Designing a three-helix minibinder against GTP-dependent dephospho-CoA kinase

Target, GTP-dependent dephospho-CoA kinase from an Altiarchaeales archaeon (possibly one domain of it): MYILPEELRKELKKPLGKLIKDEKELKSELEGKSGLEIITIGDKVSETLLKLGMKPKLVIYDKRIMRNYVGTLPEISSYEATLVKVENQRGTISDEALRAIKDAISSKDRIKIEVQGEEDLLTLIAIHFSNNDTLVFYGQPNEGIVMIKVDAEIKEKVKSILRCMENGDKDN
Binder, the starting design of 66 residues: QPLTKEERRRRFAEALAEAVAIIASGLSLNEKFRRARDAIDRAGLSGGWLITLIFKAFSVVKARRQ

Modelled complex:
């Protein structure tokens, strides 16, 4: 029998955002939210929202998926948005990616950011620079899509995380 | 061989306990992210599971300090 410490068990039950498990639930959550800005991080979640007719302000995806020719993700490649390419090493947030996301959010254009490397941690940067009420989507493979409606509380949490990064790491 | 939901939850809980220790440590933040990434890999999870792990682990550490 595996027994977790009580504090971890409590934390596991807290929602980070809304976990959406199927397309019908996703459509329901999006209903009436067409005026909100949308950011998607991840290839599959981006494809999913684009297939539903959403027009995200910012789409962030991994270059490797775009190079898989069998079953190409045509919704991402055909999405009418300005393409920006960045490098972002596994387990990092690069300065290049940080600046590209900041610029994309402040731009009047729709932007696609193609990442050579990994995009997962860039969700933090997307939340950090977003306006309140922006909908940020990322995937938890085999569980669903997490939807975060950006507010002051989650932005403060992200700032605390990122503040530790700025103070602790000048290492190459 | 895909993991069952119960196995994913158990493996994630183990990664969370590990990530709490990582975040609470004196490691640089880049090392913390790298080790958290490794912990989620060992759990057999990928993608945005890393983001969920980081948020939850940081919340536990912050609550302990306050």

The binder lies against a mostly greasy patch of the target, built from L121, L124, I161 and M165, with L12 and L16 nearby. Binder residues F33, I51 and F55 fill it. Charged groups surround it: binder R8 pairs with target E143, R37 with E118, and D38 and D41 with R90. Binder W49 sits by Q140 and E143. Every structure and ranking here is a computer model's prediction, not an observation, and whether any of these designs really binds is unknown. Each variant is compared with the incumbent, the best design so far.

1. Problem: N30I on helix 2 and K56R on helix 3 are made together. Can a greasy side chain replace the polar one, and one basic residue the other? Solution: The variant is predicted to rank lower, so the incumbent stays. N30 hydrogen-bonds to target D169, and I30 has no steady contact. R56 still bonds to the target backbone, at L12 and K14 instead of E11 and K14. The lost polar contact with D169 may matter, though the pair was not separated.

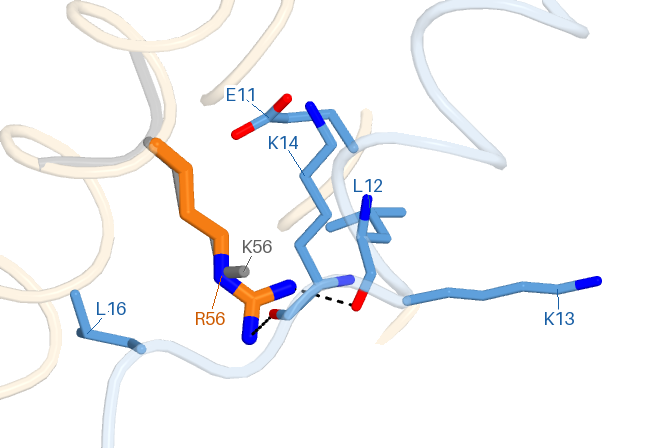
K56R beside target residues E11, L12, K13, K14 and L16, with the old side chain gray, the new one orange and the target blue. The close-ups each come from a single predicted structure, whose polar contacts are dashed; the text follows the consensus of the predictions, so the two can differ.

2. Problem: A13E on helix 1 is combined with T52L on helix 3. What does the interface make of an added acid and a greasier residue? Solution: This variant ranks higher in the prediction, and both changes are carried forward. E13 makes no steady contact. T52 touches L16 and hydrogen-bonds to Y138 and Q140; L52 gives up those bonds but keeps L16, a greasy partner that plausibly suits leucine. Binder R37 also gains contacts with G91 and E118. The credit cannot be divided.

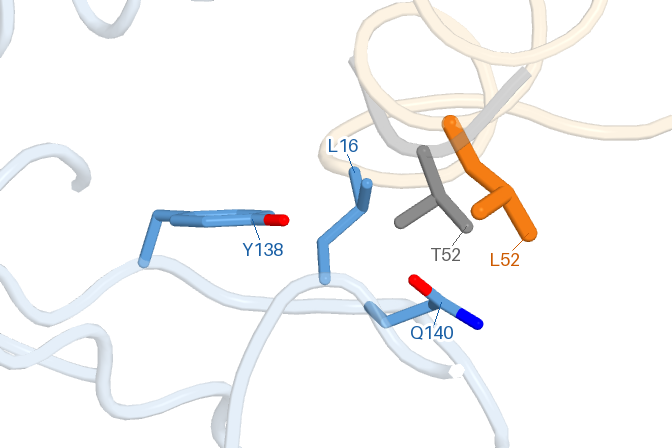
T52L beside target residues L16, Y138 and Q140.

3. Problem: G26N, in the loop before helix 2, comes with N30L. Does this edge accept a bulkier loop residue and a greasy neighbor? Solution: The predicted rank is lower, and neither change is kept. N26 stays only loosely near G168 and D169, as G26 was. L30 gains contact with T92, while neighboring binder L29 loses E166. These small shifts do not clearly explain the result.

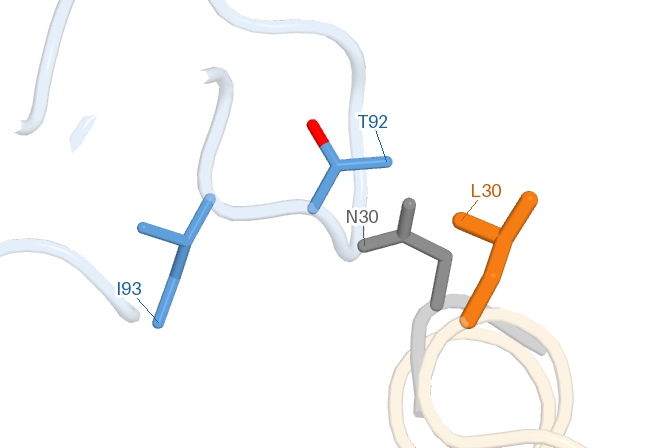
N30L beside target residues T92 and I93.

4. Problem: N30T, G48W and F58N are made at once, the last two on helix 3. Can the helix take a large aromatic in place of glycine, and a polar residue in place of phenylalanine? Solution: The variant is predicted to rank far lower, and the incumbent stands. G48 shares a backbone hydrogen bond with target G139; W48 loses it and rests on Y138 and V146. N58 bonds to S160 but gives up C164, keeping I161. T30 only grazes G91. Tryptophan's bulk may disturb the close backbone pairing, but three changes are entangled.

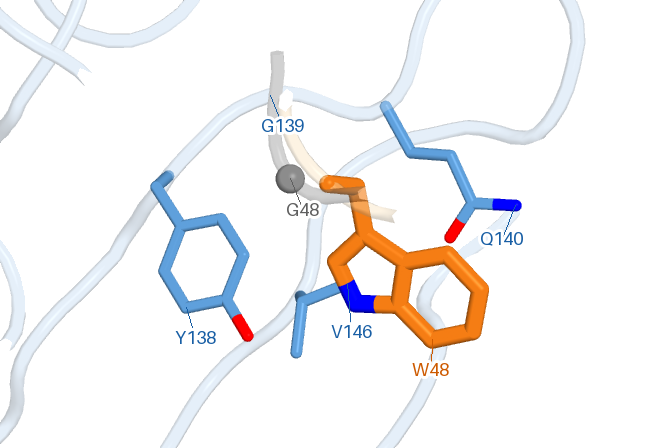
G48W beside target residues Y138, G139, Q140 and V146.

5. Problem: K5E on helix 1 joins L52I and K56E on helix 3. What happens when two basic residues turn acidic and a leucine changes shape? Solution: It ranks lower by the model's estimate, so nothing is carried forward. K5 lies near target K21, an unfavorable like charge, but E5 lies near E143, which is no better. K56 bonds to the backbone of E11 and K14; E56 loses both bonds and keeps only L12. I52 trades L16 for P15. Repulsion between acids is one likely cost among several.

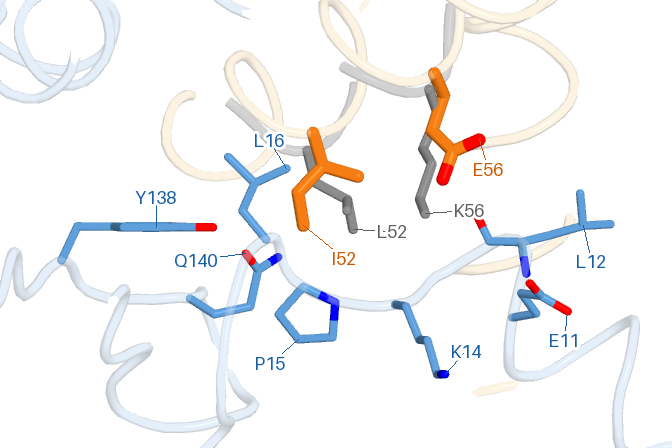
K56E and L52I beside target residues E11, L12, K14, P15, L16, Y138 and Q140.

6. Problem: N30F and R37D on helix 2 are paired with I54L on helix 3. Can the charge at position 37 be reversed? Solution: The variant is expected to rank far lower, and the incumbent is unchanged. R37 pairs with E118 despite lying near R90. D37 pairs with R90 instead, but now sits close to two acids, E118 and D120, whose repulsion may outweigh the gain. F30 touches T92, and L54 keeps the same loose contacts as I54.

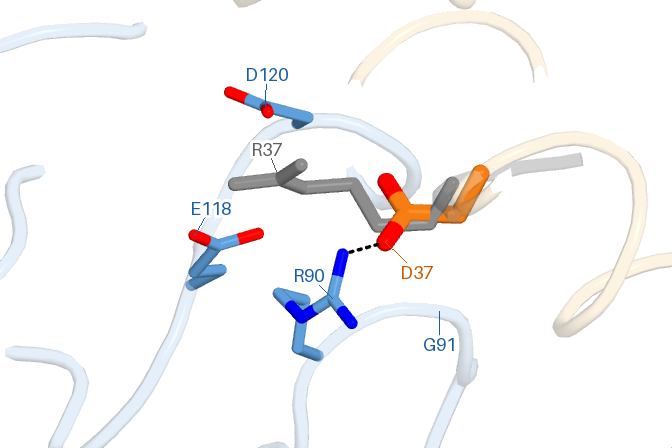
R37D beside target residues R90, G91, E118 and D120.

7. Problem: L29W on helix 2 is made with L52V and F55Y on helix 3. Will the greasy patch accept a larger ring, a smaller aliphatic and an added hydroxyl? Solution: It is predicted to rank far lower, and all three changes are dropped. The binder's pose shifts. Y55 keeps L16, I154 and K157 but loses L124, V158 and I161; V52 loses L16; W29 loses E166. A polar hydroxyl fits a greasy pocket poorly, which may contribute.

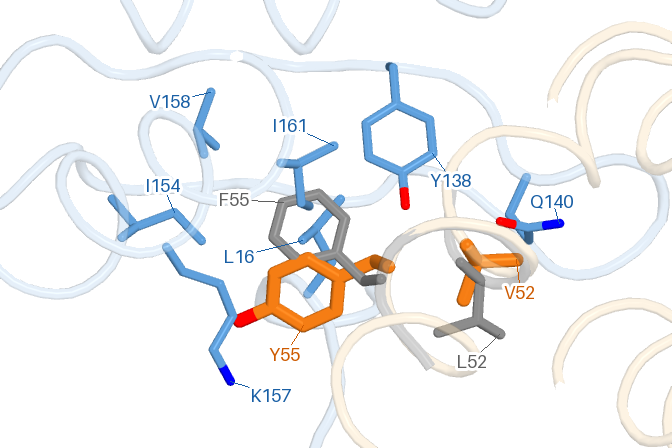
F55Y and L52V beside target residues L16, Y138, Q140, I154, K157, V158 and I161.

8. Problem: G26N returns, this time with A36M on helix 2. Does a longer greasy side chain at 36 find anything to touch? Solution: The variant ranks higher in the prediction, and both changes join the incumbent. A36 has no steady contact, whereas M36 reaches target M165, a sensible match of greasy side chains. N26 now touches D171. The two were not tested apart.

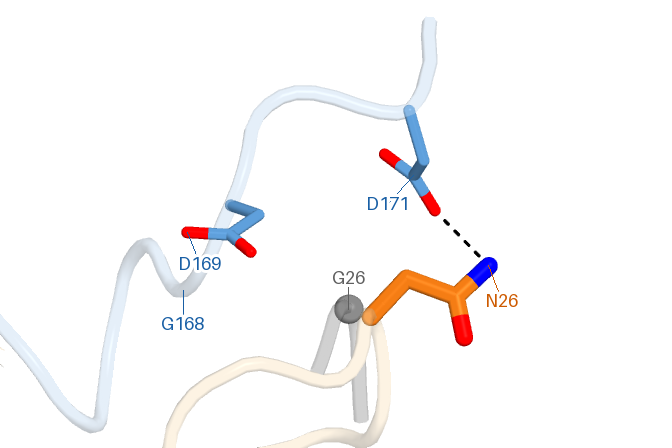
G26N beside target residues G168, D169 and D171.

9. Problem: I23V on helix 1 is combined with F33W on helix 2. Is there room for a bigger aromatic in the patch? Solution: The predicted rank is lower, and the incumbent holds. W33 keeps F33's partners, I93, L121, L124 and M165, and adds L162. Yet V23 loses its light touch on C164 and G168, binder K32 loses a bond to the backbone of M165, and R34 loses its backbone pairing with G91. Tryptophan's extra size may cost more around it than it earns.

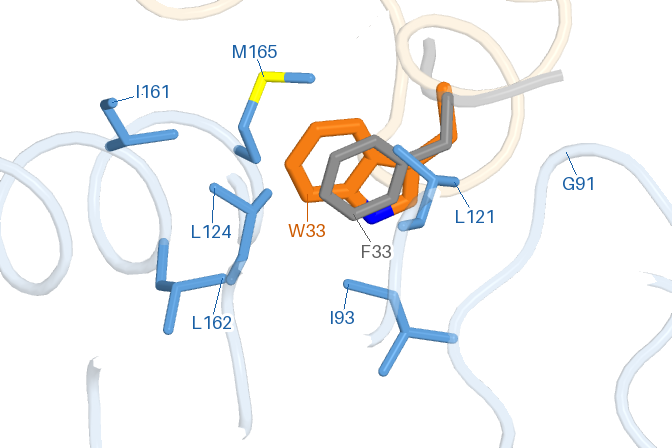
F33W beside target residues G91, I93, L121, L124, I161, L162 and M165.

10. Problem: R34E on helix 2 meets G47I in the loop before helix 3. Do these two places tolerate a reversed charge and a greasy branch? Solution: This one is predicted to rank far lower, and neither change is kept. E34 retains the backbone pairing with G91. I47 presses on D120, a poor match for a greasy side chain. Next to it, G48 loses its backbone bond with G139 and W49 its bond to the backbone of P141. Those losses favor blaming the loop, without proving it.

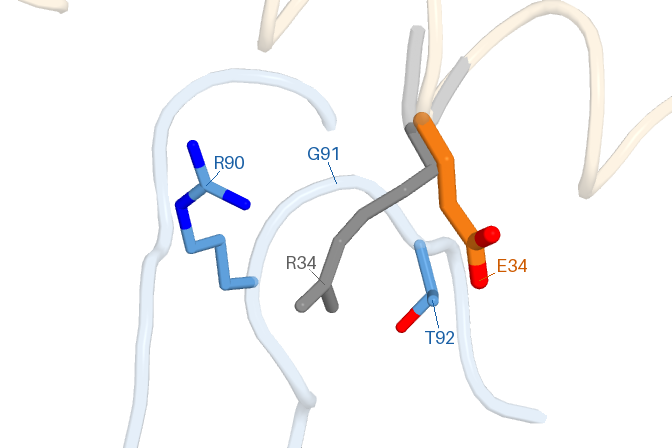
R34E beside target residues R90, G91 and T92.

11. Problem: R9E and F12Y on helix 1 are joined by L29K on helix 2. What do an acid, a hydroxyl and a base offer here? Solution: The variant is modelled to rank higher, and all three are carried forward. R9 and F12 have no steady contacts in the incumbent. E9 pairs with target K13, as E13 now does, and Y12 touches K13 and bonds to the backbone of L12. K29 keeps M165 and E166, adding a salt bridge with E166 and a hydrogen bond from its own backbone to D169. Opposite charges now face each other, a plausible shared reason.

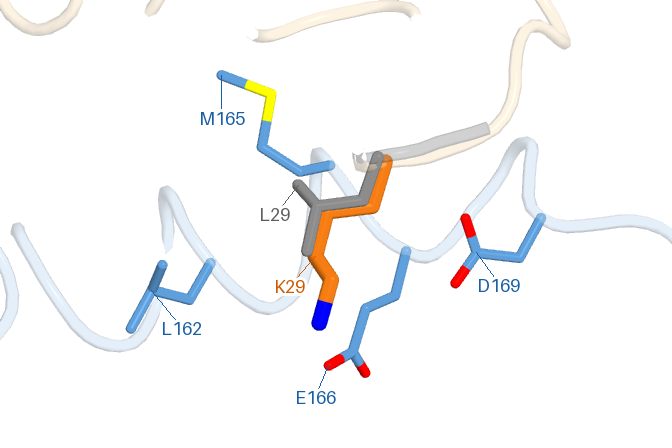
L29K beside target residues L162, M165, E166 and D169.

12. Problem: I51L and I54L swap one greasy shape for another on helix 3. Does the branching matter? Solution: The variant is predicted to rank far lower, so both isoleucines stay. Each leucine keeps its predecessor's partners: T123, L124 and Y138 at 51, I161 at 54. The pose shifts, however, and binder K29 and K32 lose M165. The direct contacts do not explain the drop; side-chain shape may.

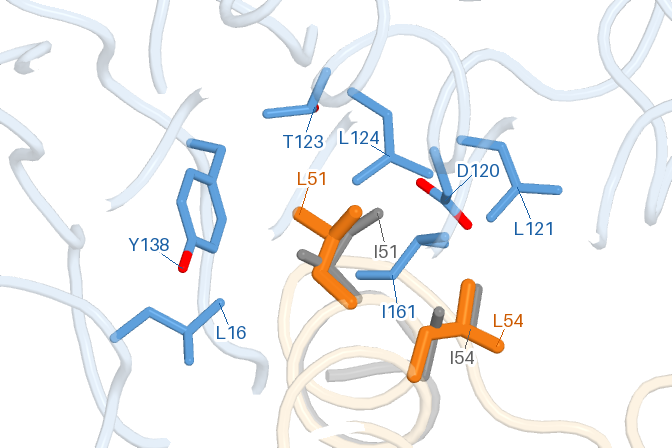
I51L and I54L beside target residues L16, D120, L121, T123, L124, Y138 and I161.

13. Problem: L16H on helix 1 is made with K56E on helix 3. Can these positions turn polar and acidic? Solution: It is expected to rank far lower, and the incumbent remains. L16 rests on target L12; H16 has no steady contact. E56 loses K56's salt bridge with E11 and its bonds to the backbone of E11 and K14, settling on K13. E9 lets go of K13, too. Losing a greasy match and a charge pair together is a reasonable explanation.

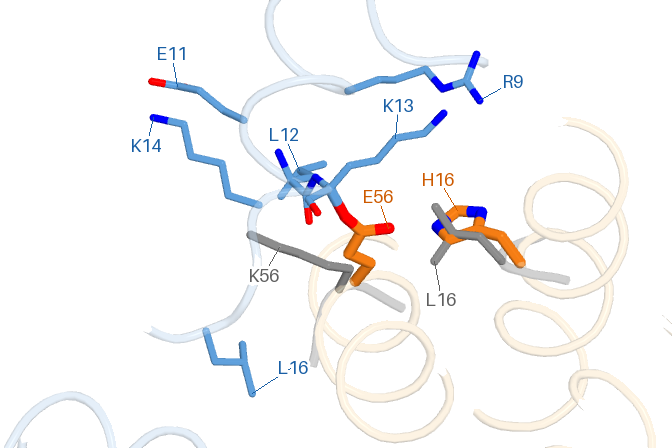
K56E and L16H beside target residues R9, E11, L12, K13, K14 and L16.

14. Problem: K5L on helix 1 and D41L on helix 2 each replace a charge with leucine. Can greasy contact stand in for a salt bridge? Solution: The predicted rank is far lower, and both charges stay. K5 pairs with E143 and D41 with R90; the leucines still touch those residues but cannot pair with them. The pose also shifts, and R8 loses its own salt bridge with E143. Lost charge pairing is the likely theme, shared between the two.

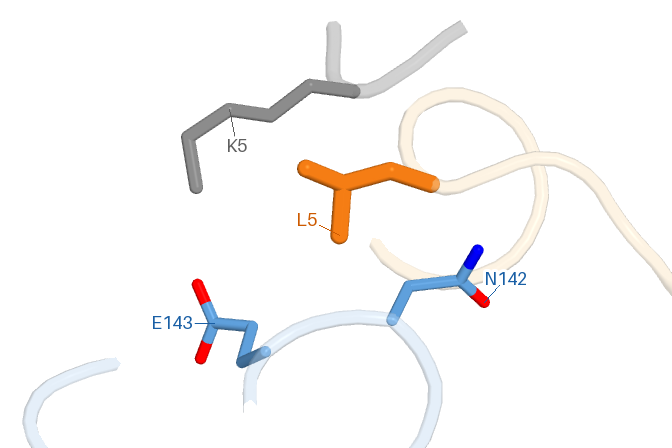
K5L beside target residues N142 and E143.

15. Problem: L16K, F33L and R37N are made together. How do a charge, a smaller greasy residue and a neutral one fare? Solution: The variant ranks lower in the model, and the incumbent is kept. K16 only grazes L12. L33 loses L124 and M165. N37 stays by R90 and G91 but gives up the salt bridge with E118. Each change weakens a contact, so the cause may well be shared.

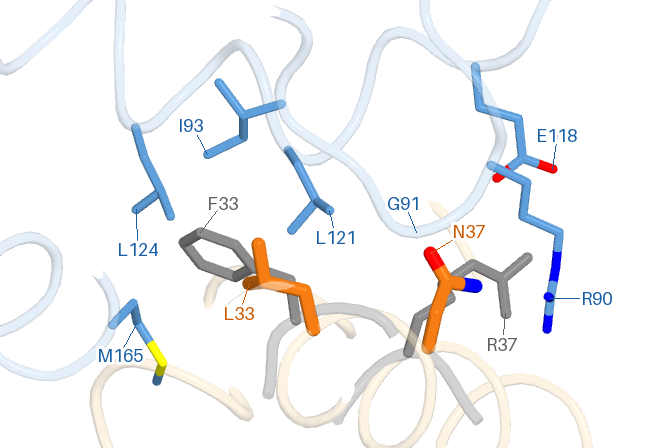
F33L and R37N beside target residues R90, G91, I93, E118, L121, L124 and M165.

16. Problem: Y12F, D38E and L52T are tried at once. Does a lost hydroxyl, a longer acid or a return to threonine make a difference? Solution: It is predicted to rank far lower, and none is kept. F12 loses every steady contact, including the bond to the backbone of L12. E38 keeps its charge but not its pairing with R90. T52 bonds to Q140 but loses K13 and L16. Binder E9 and E13 also release K13, so the damage is spread too widely to assign.

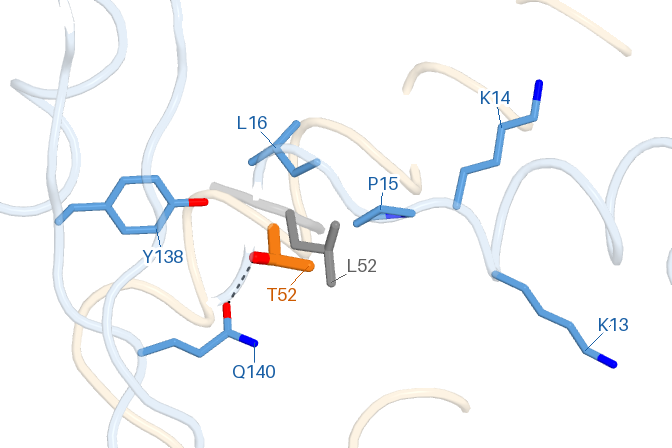
L52T beside target residues K13, K14, P15, L16, Y138 and Q140.

17. Problem: S28Q and G47L enlarge two loop positions, while L50F enlarges a helix 3 residue that rests on L121. Is there space? Solution: The variant is predicted to rank far lower, and the incumbent stays. The model cannot settle on a reliable placement, so there are no new contacts to compare. Crowding is possible, but nothing shows which change would cause it.

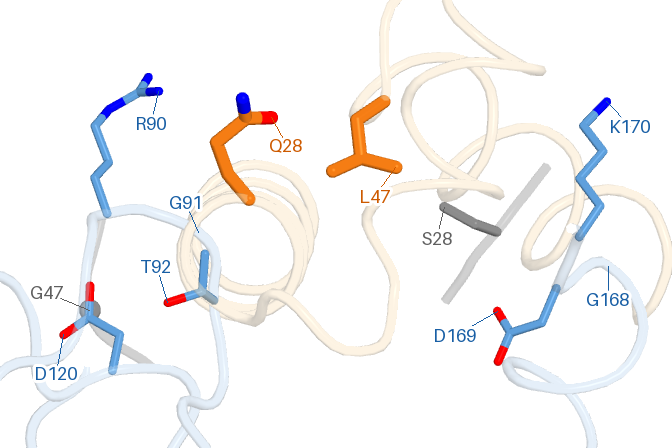
G47L and S28Q, with the variant laid onto the earlier design's pose, beside target residues R90, G91, T92, D120, G168, D169 and K170.

18. Problem: Y12W on helix 1 comes with I54T on helix 3. Can a larger ring replace tyrosine, and a polar residue isoleucine? Solution: The predicted rank is lower, and neither is adopted. W12 still touches K13 but loses the bond to the backbone of L12. T54 only brushes L124 and I161, where I54 has firm contact with I161. Less greasy contact at 54 may play a part.

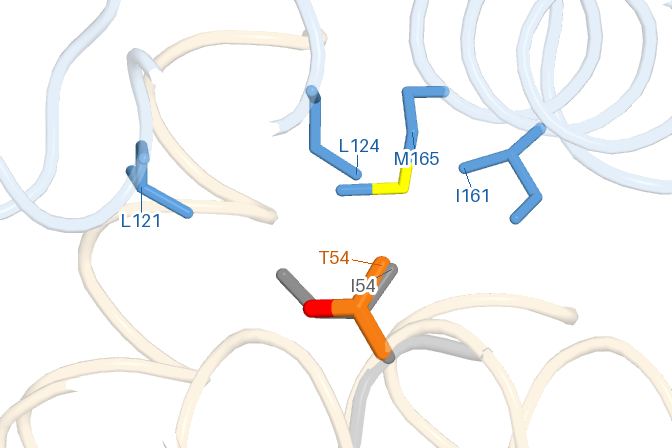
I54T beside target residues L121, L124, I161 and M165.

The last incumbent is therefore the overall best, predicted to rank far higher than the start. It carries A13E, T52L, G26N, A36M, R9E, F12Y and L29K: QPLTKEERERRYEEALAEAVAIIASNLSKNEKFRRMRDAIDRAGLSGGWLILLIFKAFSVVKARRQ

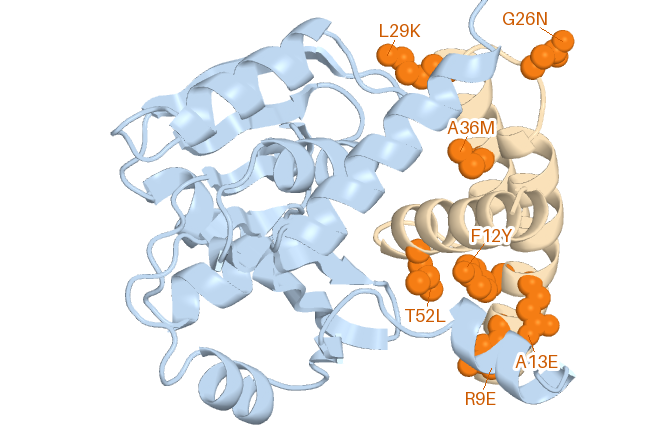
The whole final complex, with the target pale blue, the binder pale orange and the side chains that differ from the start shown as orange spheres.

What does this target want from a binder? The predictions favor a greasy core ringed by matched charges. In the core, they favor phenylalanine at 33 and 55, isoleucine at 51 and 54, and leucine at 16 and 52, facing L12, L16, L121, L124, I161 and M165. Methionine at 36 adds to the contact with M165. Around the core, they favor bases at 5 and 8 toward E143, at 29 toward E166, at 37 toward E118 and at 56 toward E11, with acids at 9 and 13 toward K13 and aspartate at 38 and 41 toward R90. Tyrosine at 12 ranks above both phenylalanine and tryptophan, though each came with other changes.

The predictions advise against reversing charges at 5, 37 or 56, placing polar groups in the core, and adding bulk at glycines 47 and 48. Asparagine at 30 is also best left alone: four replacements all rank lower, always in company. Since every variant combined changes, these are leanings about positions, not proof for any single residue.